Side-chain replacements in a minibinder against a Zymomonas mobilis response regulator

The target is a response regulator receiver protein from Zymomonas mobilis.

Target sequence: MASRILIVEDNELNLKLFCDLLRAHNFEVEPVRDGRGMLERAQNFMPELIIMDIQLPHVSGLELITQLKKTERLCHIPVMAVTAYAAPEDEQKIRQAGATSYIAKPISVIRFLEAVKALI

Starting minibinder sequence: MLTLDEKLEKADKIFEDNLPLMKRKKAPRSEKIEIFKKLAEELRLVFGDDDDDGDDPPDPPPPKTVIKYYLSTMASYFDDDDDAKYAKKVFKKV

The two are predicted to dock like this:
Amino acid sequence: MASRILIVEDNELNLKLFCDLLRAHNFEVEPVRDGRGMLERAQNFMPELIIMDIQLPHVSGLELITQLKKTERLCHIPVMAVTAYAAPEDEQKIRQAGATSYIAKPISVIRFLEAVKALI
Amino acid sequence: MLTLDEKLEKADKIFEDNLPLMKRKKAPRSEKIEIFKKLAEELRLVFGDDDDDGDDPPDPPPPKTVIKYYLSTMASYFDDDDDAKYAKKVFKKV
Repeated sequence: MASRILIVEDNELNLKLFCDLLRAHNFEVEPVRDGRGMLERAQNFMPELIIMDIQLPHVSGLELITQLKKTERLCHIPVMAVTAYAAPEDEQKIRQAGATSYIAKPISVIRFLEAVKALI
Repeated sequence: MLTLDEKLEKADKIFEDNLPLMKRKKAPRSEKIEIFKKLAEELRLVFGDDDDDGDDPPDPPPPKTVIKYYLSTMASYFDDDDDAKYAKKVFKKV
């Protein structure tokens, strides 16, 4: 069975690209555009990896990571954070929220695929 | 013929080679636009001319999706929202 990945990204172009890339590499992907329903989607899908854009409209990706880590069924799932901000302060906040790994934008497509494979 | 991963590696390199040129804060807008157009041309050469003629649909991701991703990402280094909107209009010609 293919490994399951949930990806939270509000940008349609980015979401389509990353879903297509992951599916081309034999992953099963659940795309989520709106972070405000993500926890329910994750419980229904039970991913083995969550890819979280930190900068989302209406909701903080950091808060979503914190909520994931407080949810018994989901807290063990590794989270790969994606962020536009690469300062050491931002990386520390992301790790303190519970993220397993961190990728700064602009995302190299090949490094993105390598990072995903390393976490599954 | 290049595999998808080989094309993506070339696209990443083309993007990375052009990124420092776009990050120069003193570069004129017209120079940034020309770098952006050159990037679009170089990426198109990597993936070929996908005109969607209908004989064989492209494998996912479609080349235009990959090209638009890199162009959209590069456009984020324009300082003005109007410049970024112009760059996105160039995407539709790719």

All structures and changes in binding described here are predictions of a computational model, not experimental observations.

Round 1. Thr73Val was predicted to be beneficial and gave the first new working design. In binder helix 3, both side chains packed against target Pro106. Valine has a methyl group in place of threonine's hydroxyl, which probably suited the nonpolar proline ring better. Neighboring contacts also rearranged: binder Thr65 gained a hydrogen bond to target Asp20, for example, while binder Lys68 drew away from target Leu13.

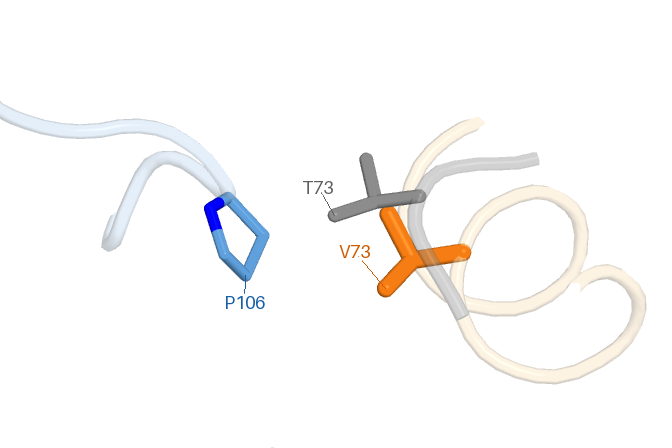
Thr73Val beside target Pro106, with the old side chain in gray, the new one in orange and the target in blue. Throughout, dashed lines are the polar contacts of just the one model drawn; the description keeps to bonds found in a majority of the models.

Round 2. Leu8Gln/Thr65Ile/Tyr70Pro produced a large predicted loss, and the working design stood. The variant had no reliable bound structure. Leu8, in binder helix 1, had packed against target Leu21 and Val109, while binder Thr65 and Tyr70 had hydrogen-bonded to target Asp20 and the Val109 backbone, respectively. A polar group on a hydrophobic patch, a missing hydroxyl or a proline within helix 3 could each have been responsible.

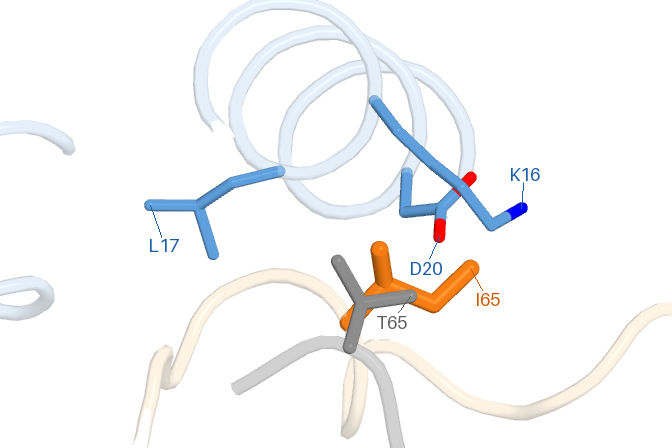
Thr65Ile near target Lys16, Leu17 and Asp20, with the variant superimposed on the earlier pose.

Round 3. Phe15Ala/Val66Gln/Tyr69Phe was predicted to be strongly deleterious and was discarded. The model could not place this binder with confidence. Binder Phe15 had covered target Pro106, and binder Val66 had touched target Val109. Binder Tyr69 had lain against target Leu17 and Ile107, hydrogen-bonding to the backbone of the latter. The replacements removed an aromatic ring, made a nonpolar contact residue polar and deleted a hydroxyl, but their costs could not be separated.

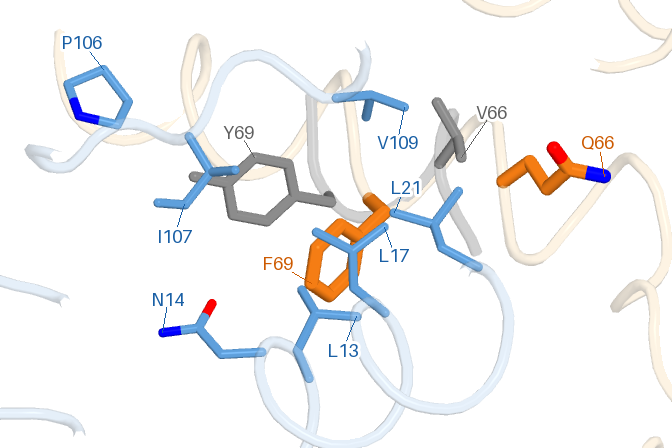
Tyr69Phe and Val66Gln superimposed on the earlier pose, near target Leu17, Leu21, Ile107 and Val109.

Round 4. Leu8Phe/Tyr69Met also gave a large predicted loss and was not kept. No dependable complex emerged, although both new side chains were hydrophobic. Phenylalanine may have been too bulky for the space beside target Leu21 and Val109, and methionine lacked both the ring and the hydroxyl that tyrosine had presented to target Leu17 and Ile107.

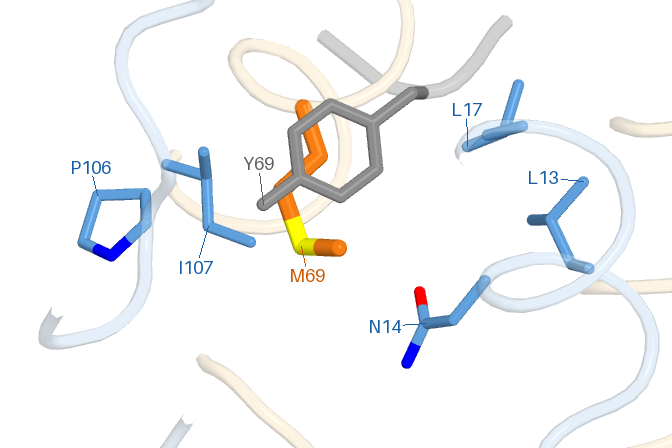
Tyr69Met among target Leu13, Asn14, Leu17, Pro106 and Ile107.

Round 5. Phe15Tyr/Tyr69Trp/Tyr70Phe was rejected with a large predicted loss. Binder Tyr15 still packed on target Pro106. Binder Trp69 reached target Asn14, Phe18 and Val109 as well as Leu17 and Ile107, and hydrogen-bonded to Asn14. However, the hydrogen bonds from binder positions 69 and 70 to the target backbone at Ile107 and Val109 disappeared. Broader contact apparently did not ensure a better fit.

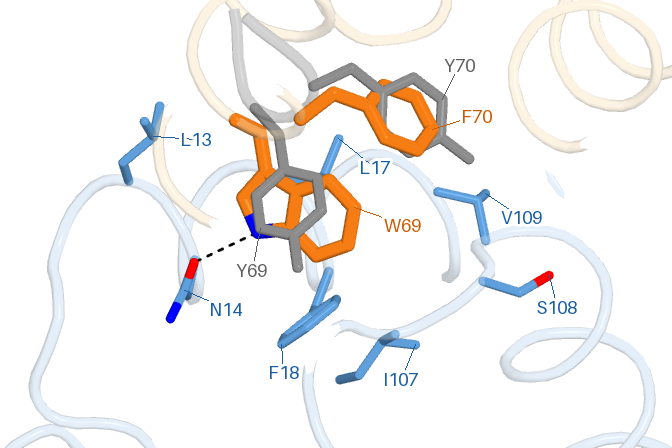
Tyr69Trp and Tyr70Phe near target Asn14, Leu17, Phe18, Ile107 and Val109.

Round 6. Glu16Leu/Tyr70Gln brought a predicted gain and became the working design. In binder helix 1, Glu16 had only grazed target Ser108, whereas leucine packed against it, and nearby binder Leu19 now reached target Pro106. Binder Gln70 gave up the hydrogen bond to the target Val109 backbone and scarcely touched that residue. That bond was therefore dispensable here, and better nonpolar coverage of the target loop may have outweighed its loss.

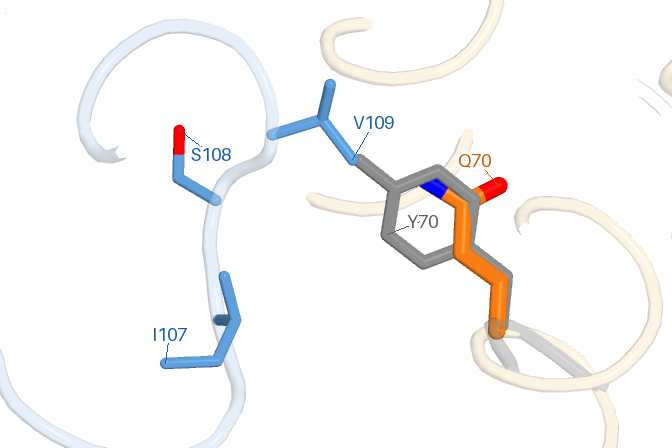
Tyr70Gln beside target Ile107, Ser108 and Val109.

Round 7. Val66Phe was predicted to be strongly deleterious, leaving the working design unchanged. Valine in binder helix 3 had packed against target Leu17 and Val109, while phenylalanine contacted Leu17 and Leu21. Because the side chain remained hydrophobic, the likely problem was size: the ring may have been too large for a space that suited valine.

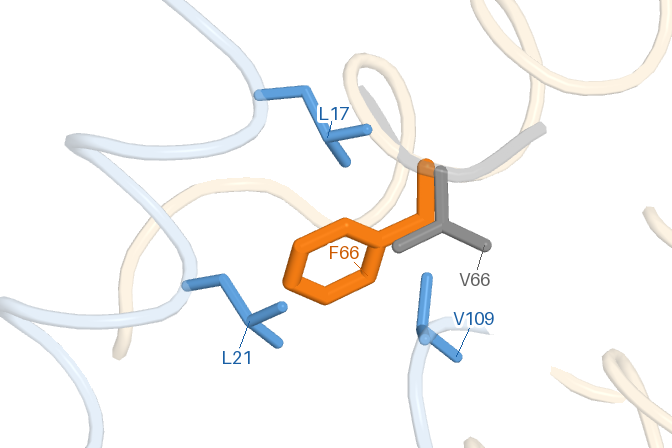
Val66Phe among target Leu17, Leu21 and Val109.

Round 8. A large predicted loss followed Leu8Thr/Pro60Ile/Ser72Asp, which was set aside. The shorter binder Thr8 still touched target Val109 but no longer reached Leu21. In the binder loop, position 60 left target Lys16 for a glancing contact with Ala24, and binder Asp72 placed a charge against hydrophobic target Leu13. The binder also shifted as a whole, so no single cause could be assigned.

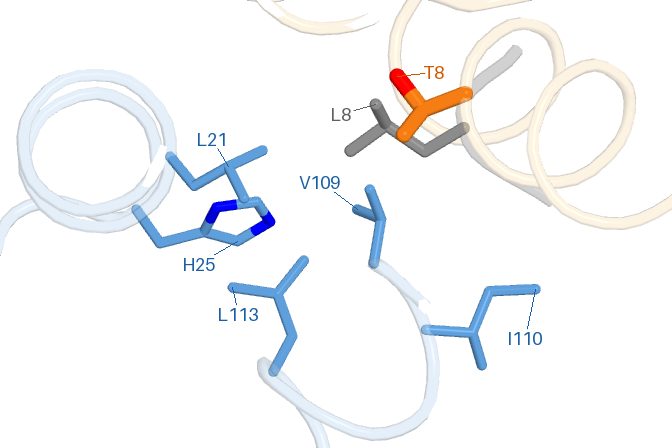
Leu8Thr near target Leu21, His25, Val109, Ile110 and Leu113.

Round 9. Leu8His/Phe15Tyr/Lys68Arg was predicted to be highly deleterious and was dropped. Binder His8 contacted target Val109 and Ile110 but not Leu21, Tyr15 only brushed target Pro106 and Ile107, and Arg68 found no stable partner. Binder Leu16 and Leu19 also lost their packing on target Ser108 and Pro106. The more polar side chains may have loosened the seating of helix 1.

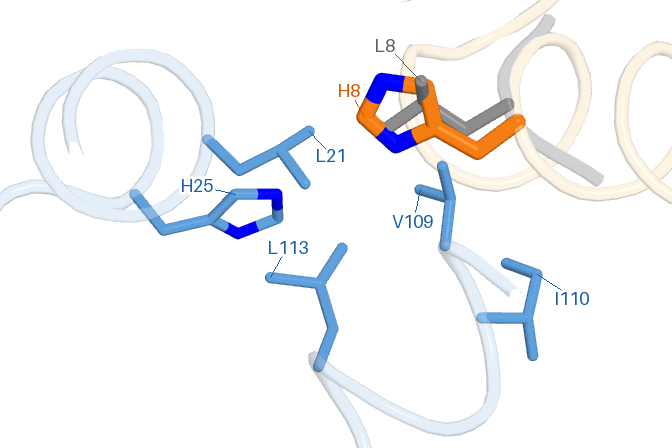
Leu8His near target Leu21, His25, Val109, Ile110 and Leu113.

Round 10. Val66Glu caused a large predicted loss and was not adopted. No bound arrangement could be modelled with confidence. A carboxylate in valine's place between target Leu17 and Val109 would probably shed water without finding a compensating charge. Together with round 7, this suggested that the position needed a side chain both small and nonpolar.

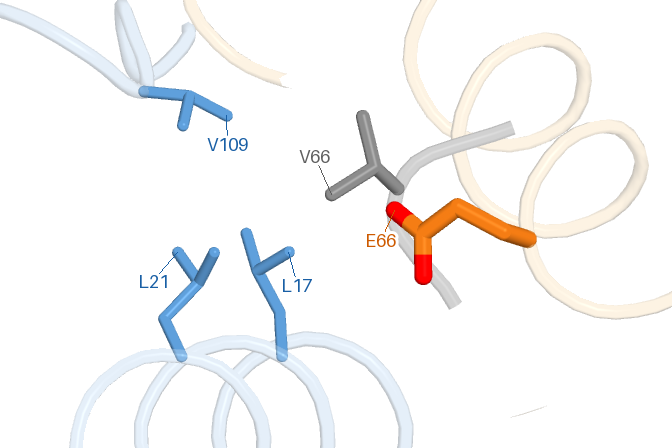
Val66Glu superimposed on the earlier pose, among target Leu17, Leu21 and Val109.

Round 11. Leu4Ile/Val66Phe was predicted to be strongly deleterious, and the working design was retained. Binder position 4 lost its faint contact with target Ala24. This time binder Phe66 touched both target Leu17 and Val109, as valine had. The contacts alone did not explain the result, but it agreed with the poor tolerance of phenylalanine in round 7.

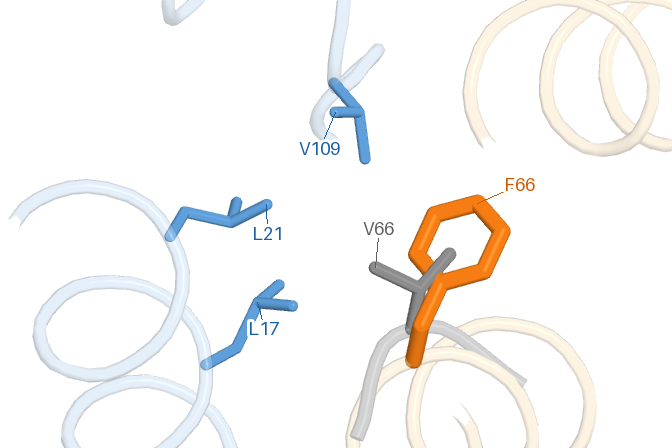
Val66Phe, in the variant also carrying Leu4Ile, near target Leu17, Leu21 and Val109.

Round 12. Asp12Leu/Leu16Tyr led to a large predicted loss and was discarded. The model found no credible docking arrangement. Asp12, in binder helix 1, had hydrogen-bonded to target Ser108 and the Val109 backbone while also packing against Ile110. Aspartate is well suited to accepting hydrogen bonds at the start of a helix, as here, and leucine cannot do so. The bulkier tyrosine at binder position 16, beside target Ser108, may have added to the cost.

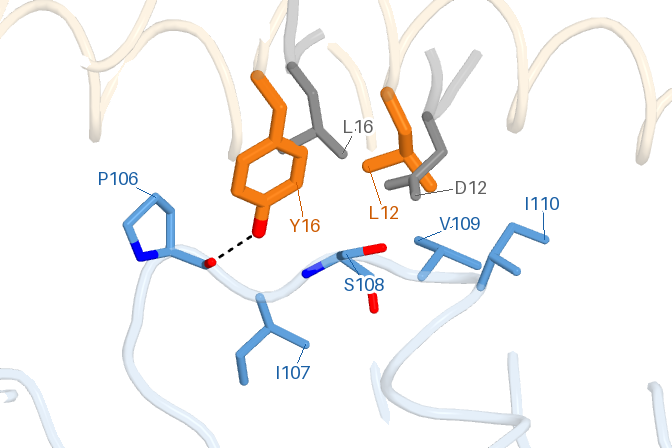
Asp12Leu and Leu16Tyr along the target segment from Pro106 to Ile110.

Round 13. Glu9Val/Pro61Glu/Pro62Ala was predicted to be beneficial and was carried forward as the working design. Binder Val9 kept the contact with target Ile110, now with a wholly nonpolar side chain. At the start of binder helix 3, Pro61 had lacked a steady partner, whereas glutamate formed a salt bridge with target Lys16, though it also approached the like-charged Asp20. Binder Ala62 retained contact with target Asp20 but not Ala24. Either the nonpolar match or the ion pair could have contributed.

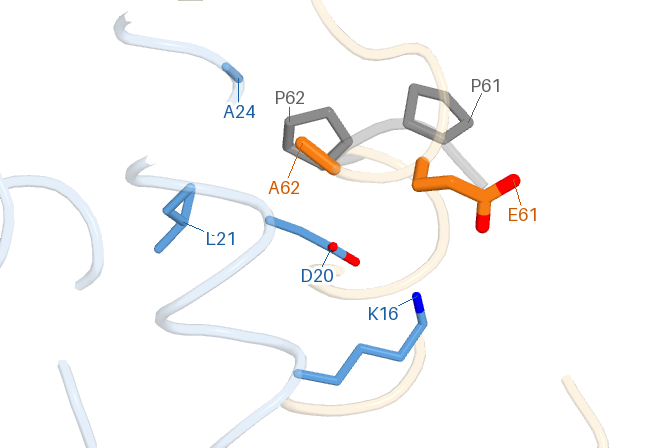
Pro62Ala and Pro61Glu near target Lys16, Asp20, Leu21 and Ala24.

Round 14. Leu8His/Asp12Leu/Tyr69Phe was rejected after a large predicted loss. Its position on the target was uncertain. The replacements put a polar ring where leucine had met target Leu21 and Val109, and removed the groups that hydrogen-bonded to target Ser108 and the backbone of Ile107 and Val109. Each had appeared in an earlier unfavorable combination, but none had been tested alone.

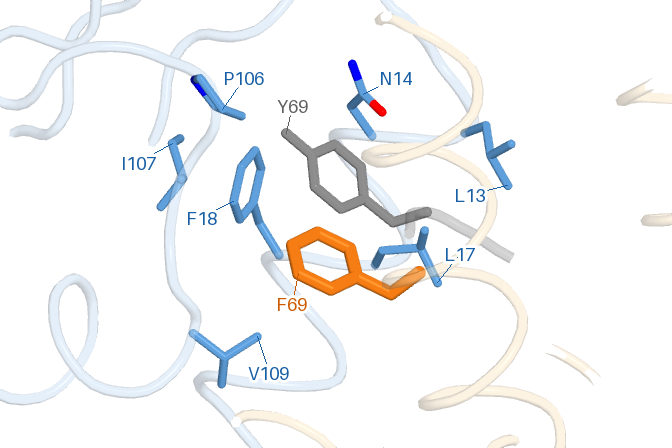
Tyr69Phe near target Leu13, Asn14, Leu17, Phe18 and Ile107.

Round 15. Pro58Ile was predicted to be neutral, so the working design kept its proline. Neither side chain at this binder loop position made a persistent contact with the target in this comparison, which probably left the added hydrophobic surface without a use.

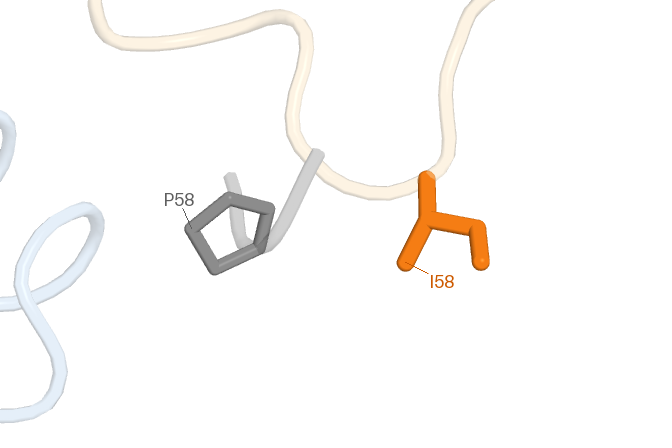
Pro58Ile with the earlier binder superimposed on the new pose and no target residue close enough to be drawn.

Round 16. Leu4Phe/Pro57Ala/Phe91Ile yielded a predicted gain and became the working design. Near the start of binder helix 1, phenylalanine packed on target Ala24, which leucine had hardly reached. Binder positions 57, in the loop, and 91, in helix 4, made no steady target contact before or after. The new packing was the most direct explanation, although indirect effects could not be excluded. The gain came even as binder Glu61 moved away from target Lys16 and Asp20, and binder Ala62 left Asp20.

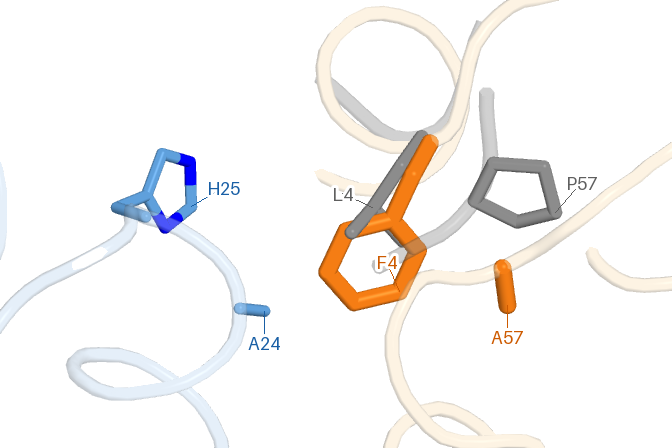
Leu4Phe and Pro57Ala, with target Ala24 and His25.

Round 17. Lys7Arg/Lys23Arg was predicted to be neutral and was not retained. Both replacements preserved a positive charge in binder helix 1. Position 7 remained clear of the target, and Arg23 merely skimmed target Pro106, so the interface had little reason to change.

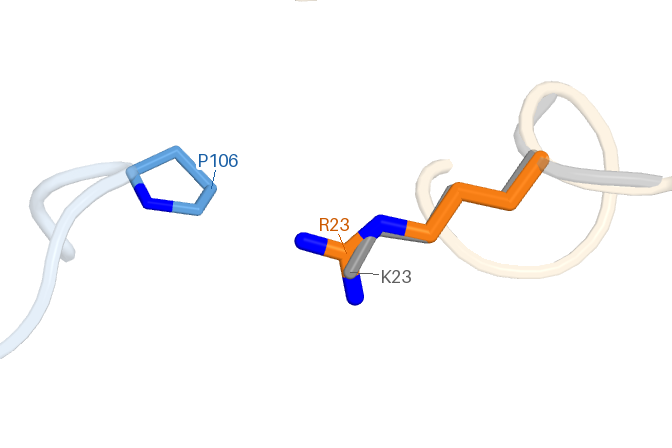
Lys23Arg near target Pro106.

Round 18. Val9Ile/Thr65Asp/Lys68Glu was predicted to be deleterious and was not adopted. Binder Ile9 still packed on target Ile110, and position 68 stayed in marginal contact with target Leu13. Binder Asp65 formed a salt bridge with target Lys16, but exchanged threonine's hydrogen bond to Asp20 for a close approach of like charges. That repulsion may have outweighed the new contacts, which included binder Phe4 against target His25 and a restored salt bridge from binder Glu61 to target Lys16.

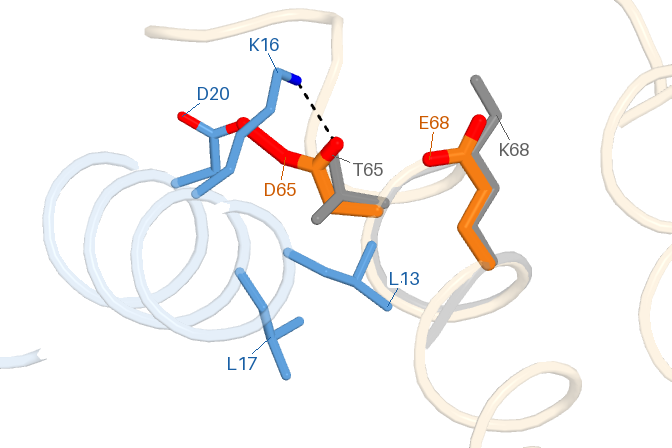
Thr65Asp and Lys68Glu near target Leu13, Lys16, Leu17 and Asp20.

The best design overall was that of round 16, which combined Leu4Phe/Glu9Val/Glu16Leu/Pro57Ala/Pro61Glu/Pro62Ala/Tyr70Gln/Thr73Val/Phe91Ile. It showed a large predicted gain over the starting minibinder, and its interface was modelled with confidence.

Final sequence: MLTFDEKLVKADKIFLDNLPLMKRKKAPRSEKIEIFKKLAEELRLVFGDDDDDGDDAPDPEAPKTVIKYQLSVMASYFDDDDDAKYAKKVIKKV

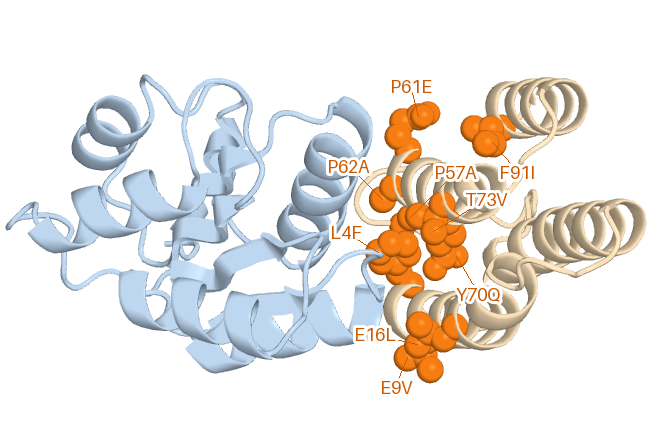
The final complex, with the target in pale blue, the binder in pale orange and side chains that differ from the start as orange spheres.

Against this target, the predictions favored closely fitted nonpolar side chains from binder helices 1 and 3. Binder Leu8 met target Leu21, Val9 met Ile110, Phe4 met Ala24 and Leu16 met Ser108, while binder Phe15, Leu19 and Val73 gathered around target Pro106. Binder position 66, facing target Leu17 and Val109, was best left as a compact valine. Only the effects at positions 66 and 73 among these were isolated by single replacements.

The favored designs also kept a set of hydrogen bonds: binder Asp12 to target Ser108 and the Val109 backbone, binder Tyr69 to the target Ile107 backbone, binder Thr65 to target Asp20, and binder Asp5 to target His25. Neither tyrosine at binder position 70 nor a salt bridge to target Lys16 appeared essential. The predictions argued against bulk or charge at binder position 66 and, on the evidence of combined replacements, against changing Leu8, Asp12, Phe15 or Tyr69, or placing an acidic side chain at position 65 beside target Asp20.